The target is a DUF2789 domain-containing protein from Pseudomonadota.

Target sequence: MDTSPHNFAALFKQLGLPNSHQEIDAFLAAHRLADGQALADAPFWNAAQAEFLREALEEDSDWAEEVDELACRLSR

Starting antibody Fv, numbered sequentially along each chain: VH: QVQLVQSGAEVKKPGASVKVSCKASGYTFTDHFINWMRQAPGQGLEWMGWIYPGDGGTTYADKFQGRVTFTLDTSISTAYMELSRLRSDDTAVYYCARSDVEEFTFSLDYWGQGTLVTVSS VL: DVVMTQSPLSLPVTLGQPASISCRSSQSVTSGVGVSNLHWYLQKPGQSPQLLIYLASNRYSGVPDRFSGSGSGTDFTLKISRVEAEDVGVYYCMQTFDELRTFGQGTKLEIK

No experiment stands behind the structures and binding outcomes described here; all are predictions.

The first candidate carries H:Y52L (H: and L: mark the binder's heavy and light chains, and target residues have no prefix). The tyrosine rests against Q22 and A26. What H:Y52L does, in the prediction, is reduce binding, so the starting design remains the running best. Leucine only grazes Q22, probably lacking the breadth to cover this helical surface.

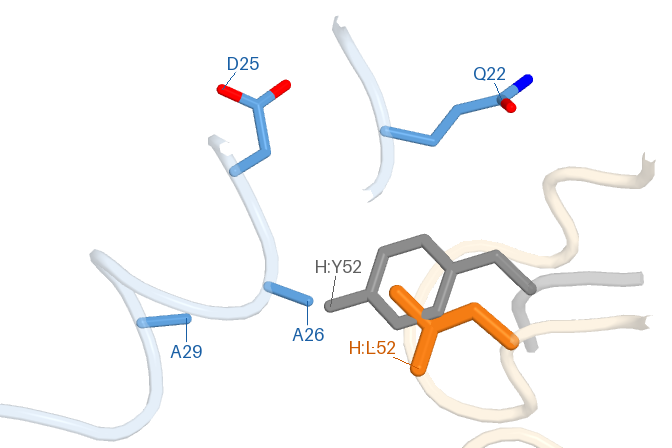
H:Y52L is shown with the old side chain gray, the new one orange, and target Q22, D25, A26 and A29 blue. The close-ups each come from a single predicted structure, whose polar contacts are dashed; the text goes by what most predictions agree on, which may be fewer bonds.

H:G54K replaces a CDR-H2 glycine that makes no lasting contact. The mutant should bind more avidly than the running best, and is carried forward. Lysine merely brushes A29, which hardly explains the gain.

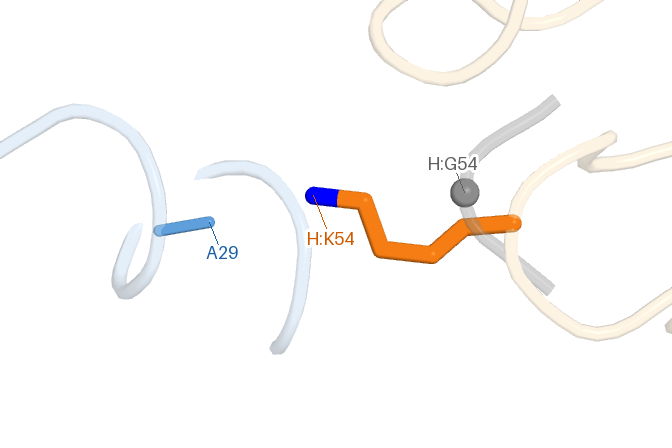
H:G54K is shown with target A29.

H:F33R replaces a CDR-H1 ring lying against Q22, E23 and A26. The binder with this change should bind far less avidly than the running best. No reliable pose emerges, which suggests that a nearby glutamate is not enough to make this site suit arginine.

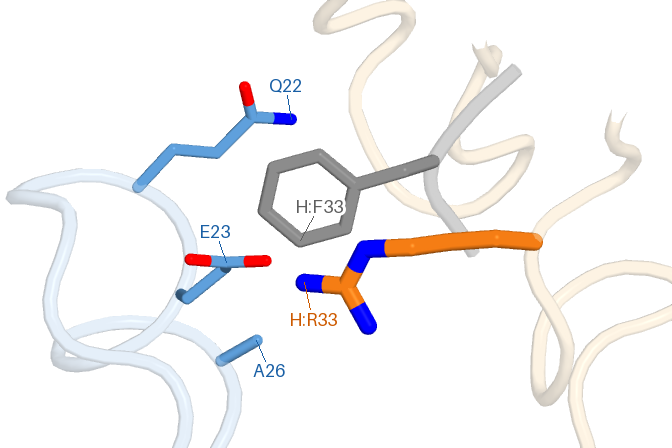
H:F33R is shown with target Q22, E23 and A26.

H:F33R+H:W50Q repeats that change and also replaces a tryptophan touching S20 and Q22. On the computed evidence, the pair is a large loss for binding. The pose is again uncertain, and since arginine alone fares poorly, the glutamine's effect cannot be read.

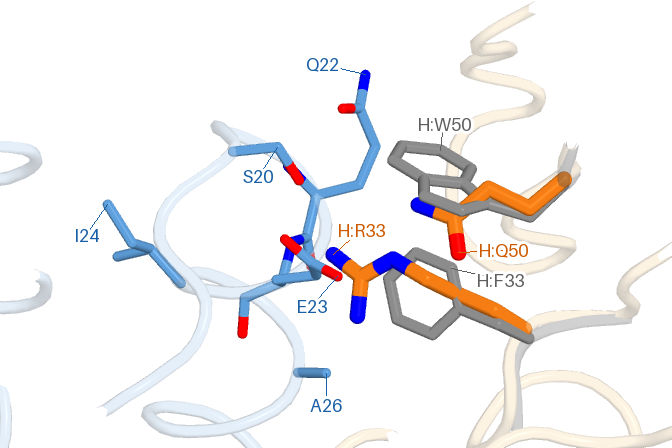
H:F33R+H:W50Q is laid onto the earlier design's pose, beside target S20, Q22, E23 and A26.

H:F33L+H:F106G removes two rings, the first against Q22, E23 and A26, the second against P18 and E23. It seems from the model that this variant binds more strongly, and it becomes the running best. Leucine keeps Q22 and E23, while glycine scarcely reaches P18. L:E99 gains contact with S20, and H:W50 loses Q22. Less bulk may let the surfaces settle together, though this comparison credits neither change alone.

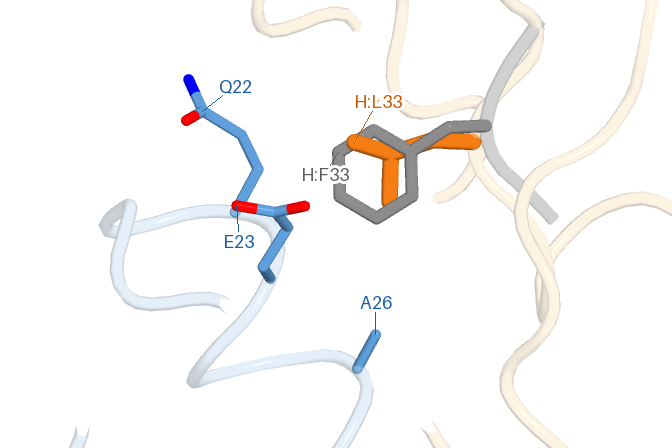
H:F33L is shown with target Q22, E23 and A26.

H:F104L alters a CDR-H3 residue nestled against L17, A26 and F27. Its predicted effect is to reduce binding. Leucine keeps L17 and F27 but trades A26 for target H31. Elsewhere, H:Y52 and H:K54 engage D25 while L:E99 leaves S20. This largely hydrophobic patch probably suits a flat ring better than a branched chain.

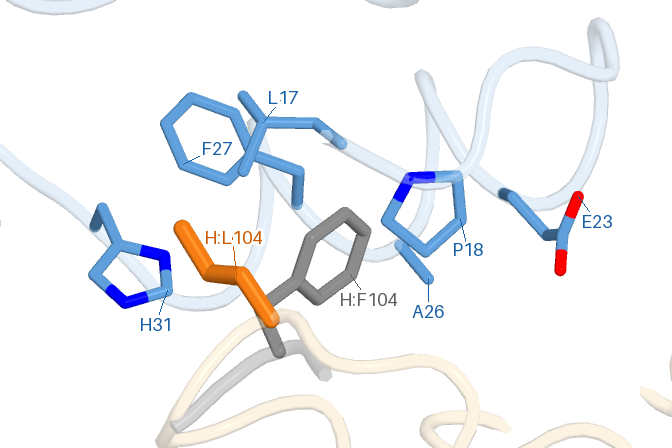
H:F104L is shown with target L17, A26, F27 and H31.

L:S31R replaces a CDR-L1 serine hydrogen-bonded to the backbone of Q14. The mutant should bind far less avidly than the running best. Arginine lies along K13 and G16 and bonds to the backbone of L17 instead, while L:V33 reaches Q49 and L:N37 bonds to the backbone of G16. These additions apparently cannot make up for the serine's close fit.

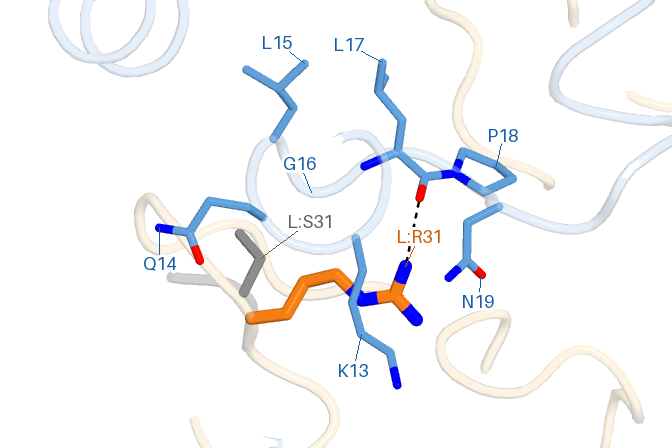
L:S31R is shown with target K13, Q14, G16 and L17.

L:S31Q puts a neutral amide in place of the same serine, the partner of Q14. The binder with this change should bind less avidly than the running best. Glutamine makes the same contacts as arginine, and L:F97 loses K13. Both longer residues give up the Q14 bond, so length is a likely problem even without charge.

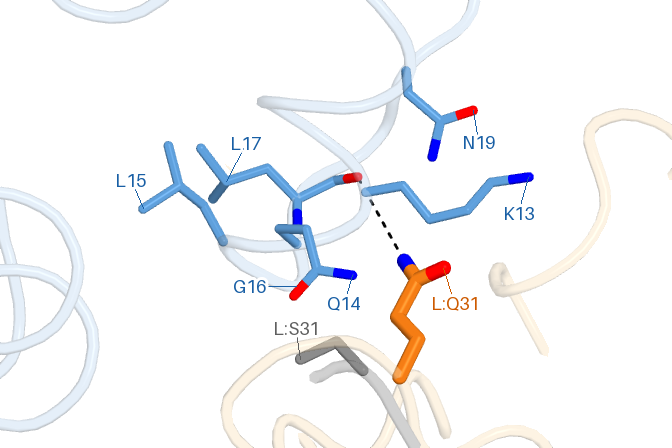
L:S31Q is shown with target K13, Q14, G16 and L17.

H:K54I+H:D55Y replaces the lysine that brushes A29 and an aspartate close to the like charge of D25. As modelled, the pair is a gain for binding, and both changes enter the running best. Isoleucine has no stable contact, but tyrosine lies against Q22 and D25 and hydrogen-bonds to the latter. L:F97 gains a backbone hydrogen bond with N19, while H:L33 loosens from E23. Exchanging repulsion for a hydrogen bond is a plausible explanation, although the tyrosine is not tested alone.

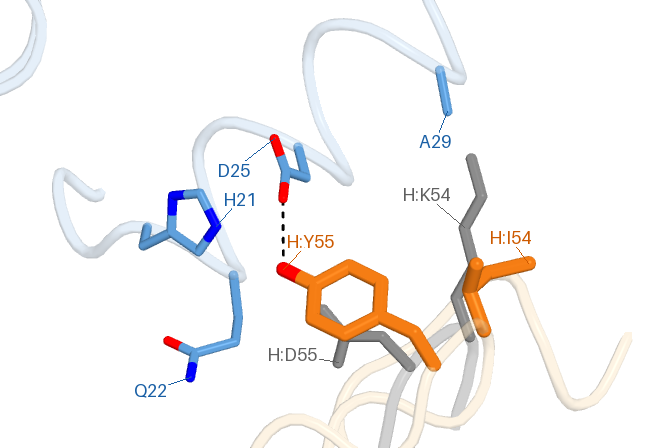
H:K54I+H:D55Y is shown with target H21, Q22, D25 and A29.

H:Y55D+H:G106F replaces that tyrosine on Q22 and D25, along with the glycine at the edge of P18. The variant appears, in the prediction, to bind far less strongly than the running best. Aspartate again faces D25. The ring regains P18 and E23, but H:F104 shifts from A26 and A30 to F44, and H:T58 loses its backbone hydrogen bond with Q22. Repulsion and a displaced CDR-H3 may both contribute.

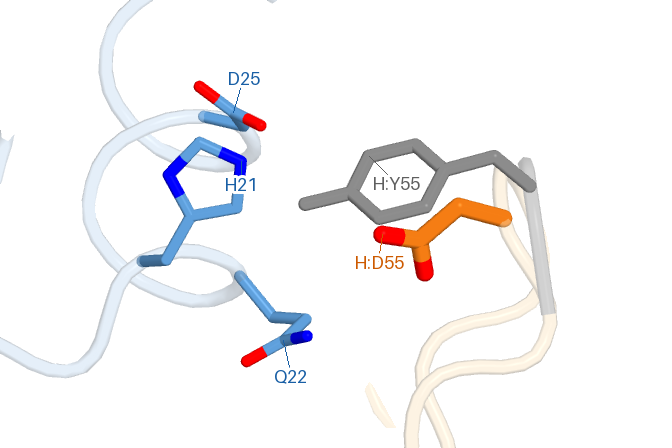
H:Y55D is shown with target H21, Q22 and D25.

H:F104P+H:G106F changes the ring now covering target A26, F27, A30 and H31, and the glycine near P18. What the pair is expected to do is sharply reduce binding. Proline keeps only F27 and H31, H:F106 meets P18 and E23, and both H:Y52 and H:Y55 lose Q22. A ring at H:106 evidently cannot stand in for one at H:104.

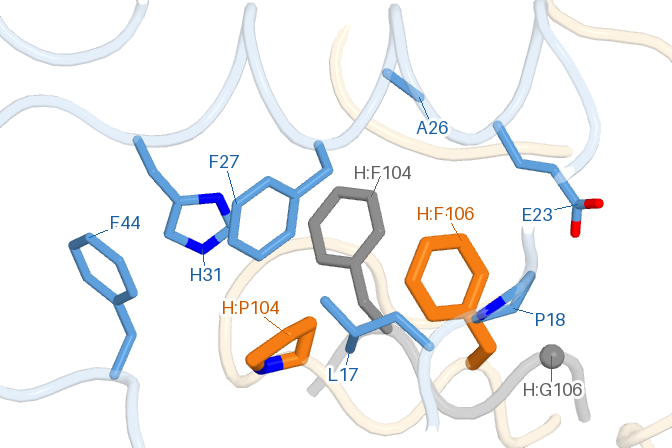
H:F104P+H:G106F is shown with target P18, E23, A26, F27 and H31.

H:L33F+H:Y55D replaces a leucine lightly touching Q22, E23 and A26, and the tyrosine bonded to D25. This mutant should bind less avidly than the running best. Phenylalanine sits more closely against the leucine's neighbors, but aspartate only skims Q22, and the backbone hydrogen bonds of H:T58 and L:F97 disappear. The losses probably outweigh the closer packing.

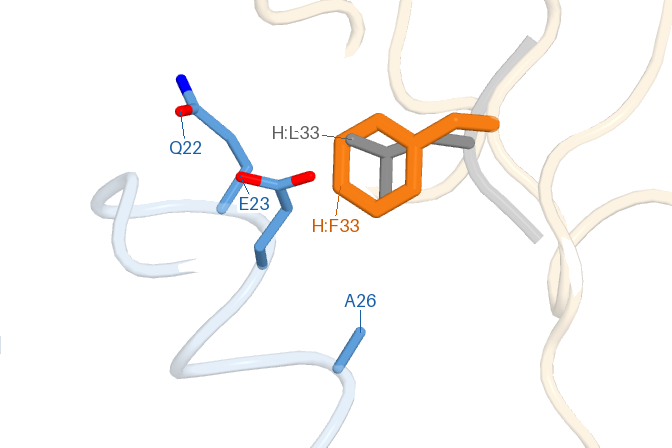
H:L33F is shown with target Q22, E23 and A26.

H:F104P on its own removes the ring from target A26, F27, A30 and H31. The resulting binder should bind far less avidly than the running best. Proline touches P18 and F27, while H:Y55 loses its Q22 contact and D25 bond. A smaller surface and a constrained backbone may disturb the fit beyond CDR-H3 itself.

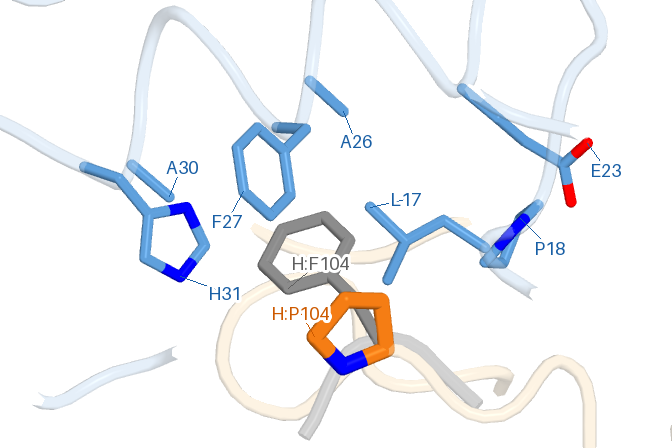
H:F104P is shown with target P18, A26, F27, A30 and H31.

L:N37Y+L:F97Y replaces an asparagine just reaching G16 and a phenylalanine that rests on K13 and shares a backbone hydrogen bond with N19. By the model's account, this is a large loss for binding. No dependable pose results. Crowding near the target's loop is possible, but neither change can be singled out.

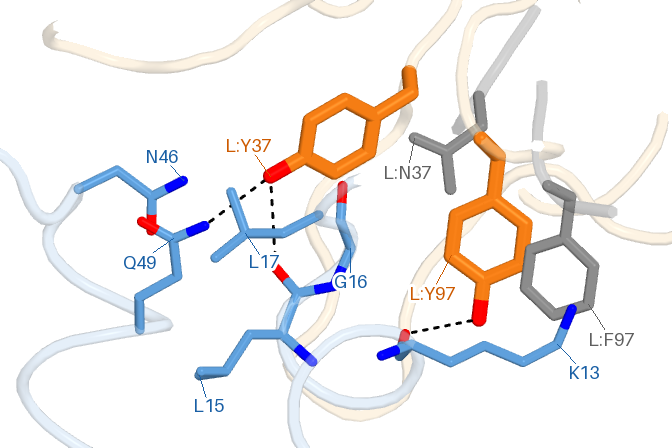
L:N37Y+L:F97Y is shown with target K13, L15, G16 and L17.

H:Y52R+H:G106F replaces the tyrosine spanning Q22, D25 and A26, and the glycine beside P18. It seems from the prediction that this variant binds far less strongly than the running best. The binder cannot be placed with confidence, so no contacts explain the loss or show that arginine pairs with D25.

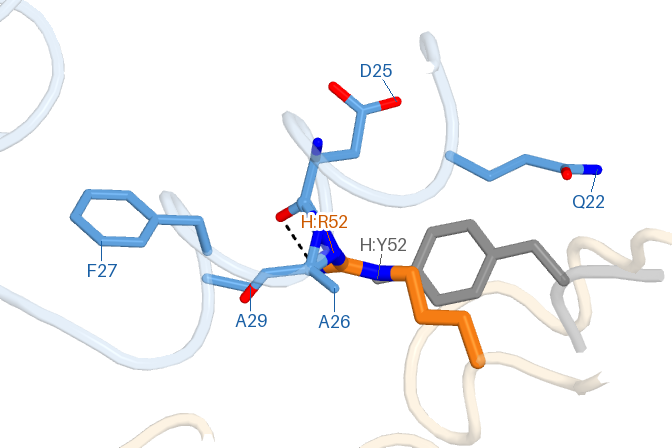
H:Y52R is shown with target Q22, D25 and A26.

H:G106F alone changes the glycine that grazes P18. Its computed effect is to reduce binding greatly, again with no trustworthy pose. The ring may crowd the interface in its present form. Since the starting design accommodates it, the size of the penalty probably depends on the surrounding residues.

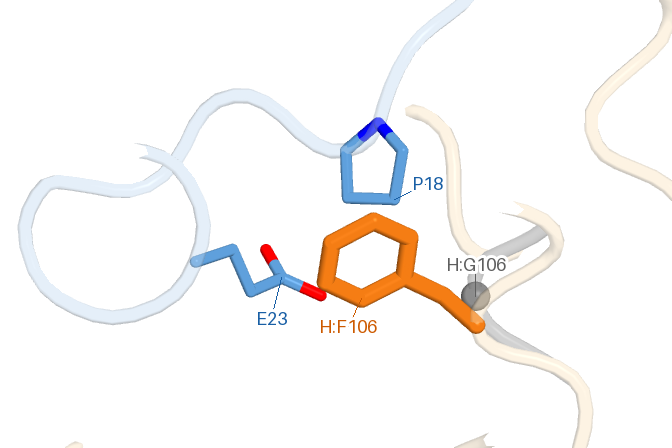
H:G106F is laid onto the earlier design's pose, beside target P18 and E23.

The best design overall is H:F33L+H:G54I+H:D55Y+H:F106G. Its interface is confidently modelled, and it is predicted to bind far more strongly than the starting design.

Final sequence: VH: QVQLVQSGAEVKKPGASVKVSCKASGYTFTDHLINWMRQAPGQGLEWMGWIYPIYGGTTYADKFQGRVTFTLDTSISTAYMELSRLRSDDTAVYYCARSDVEEFTGSLDYWGQGTLVTVSS VL: DVVMTQSPLSLPVTLGQPASISCRSSQSVTSGVGVSNLHWYLQKPGQSPQLLIYLASNRYSGVPDRFSGSGSGTDFTLKISRVEAEDVGVYYCMQTFDELRTFGQGTKLEIK

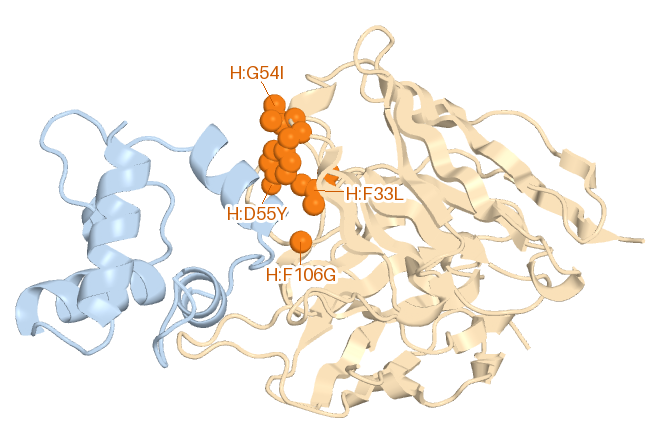
The final complex is shown with the target pale blue, the binder pale orange, and side chains that differ from the start as orange spheres.

Against this target, the predictions favor aromatic side chains along the helix that runs from H21 to A30. H:W50 meets S20 and E23, H:Y52 spans Q22, D25 and A26, and H:F104 covers A26, F27, A30 and H31. H:Y55 offers D25 a hydrogen bond where aspartate offers a like charge. A backbone hydrogen bond between H:T58 and Q22 and a salt bridge between L:R101 and E23 accompany this packing, though neither binder position is tested.

On the light chain, they favor the short, polar L:S31 at the backbone of Q14. Beside it, the untested L:V33 bonds backbone to backbone with Q14 and fits against L15, A48 and F52. L:V35, L:F97 and L:E99 extend the interface over K13 and the following loop.

They also favor glycine at H:106 and accept leucine at H:33, while the role of H:54 remains unexplained. They weigh against arginine at H:33, leucine at H:52, leucine or especially proline at H:104, a restored ring at H:106, long side chains at L:31, and paired tyrosines at L:37 and L:97.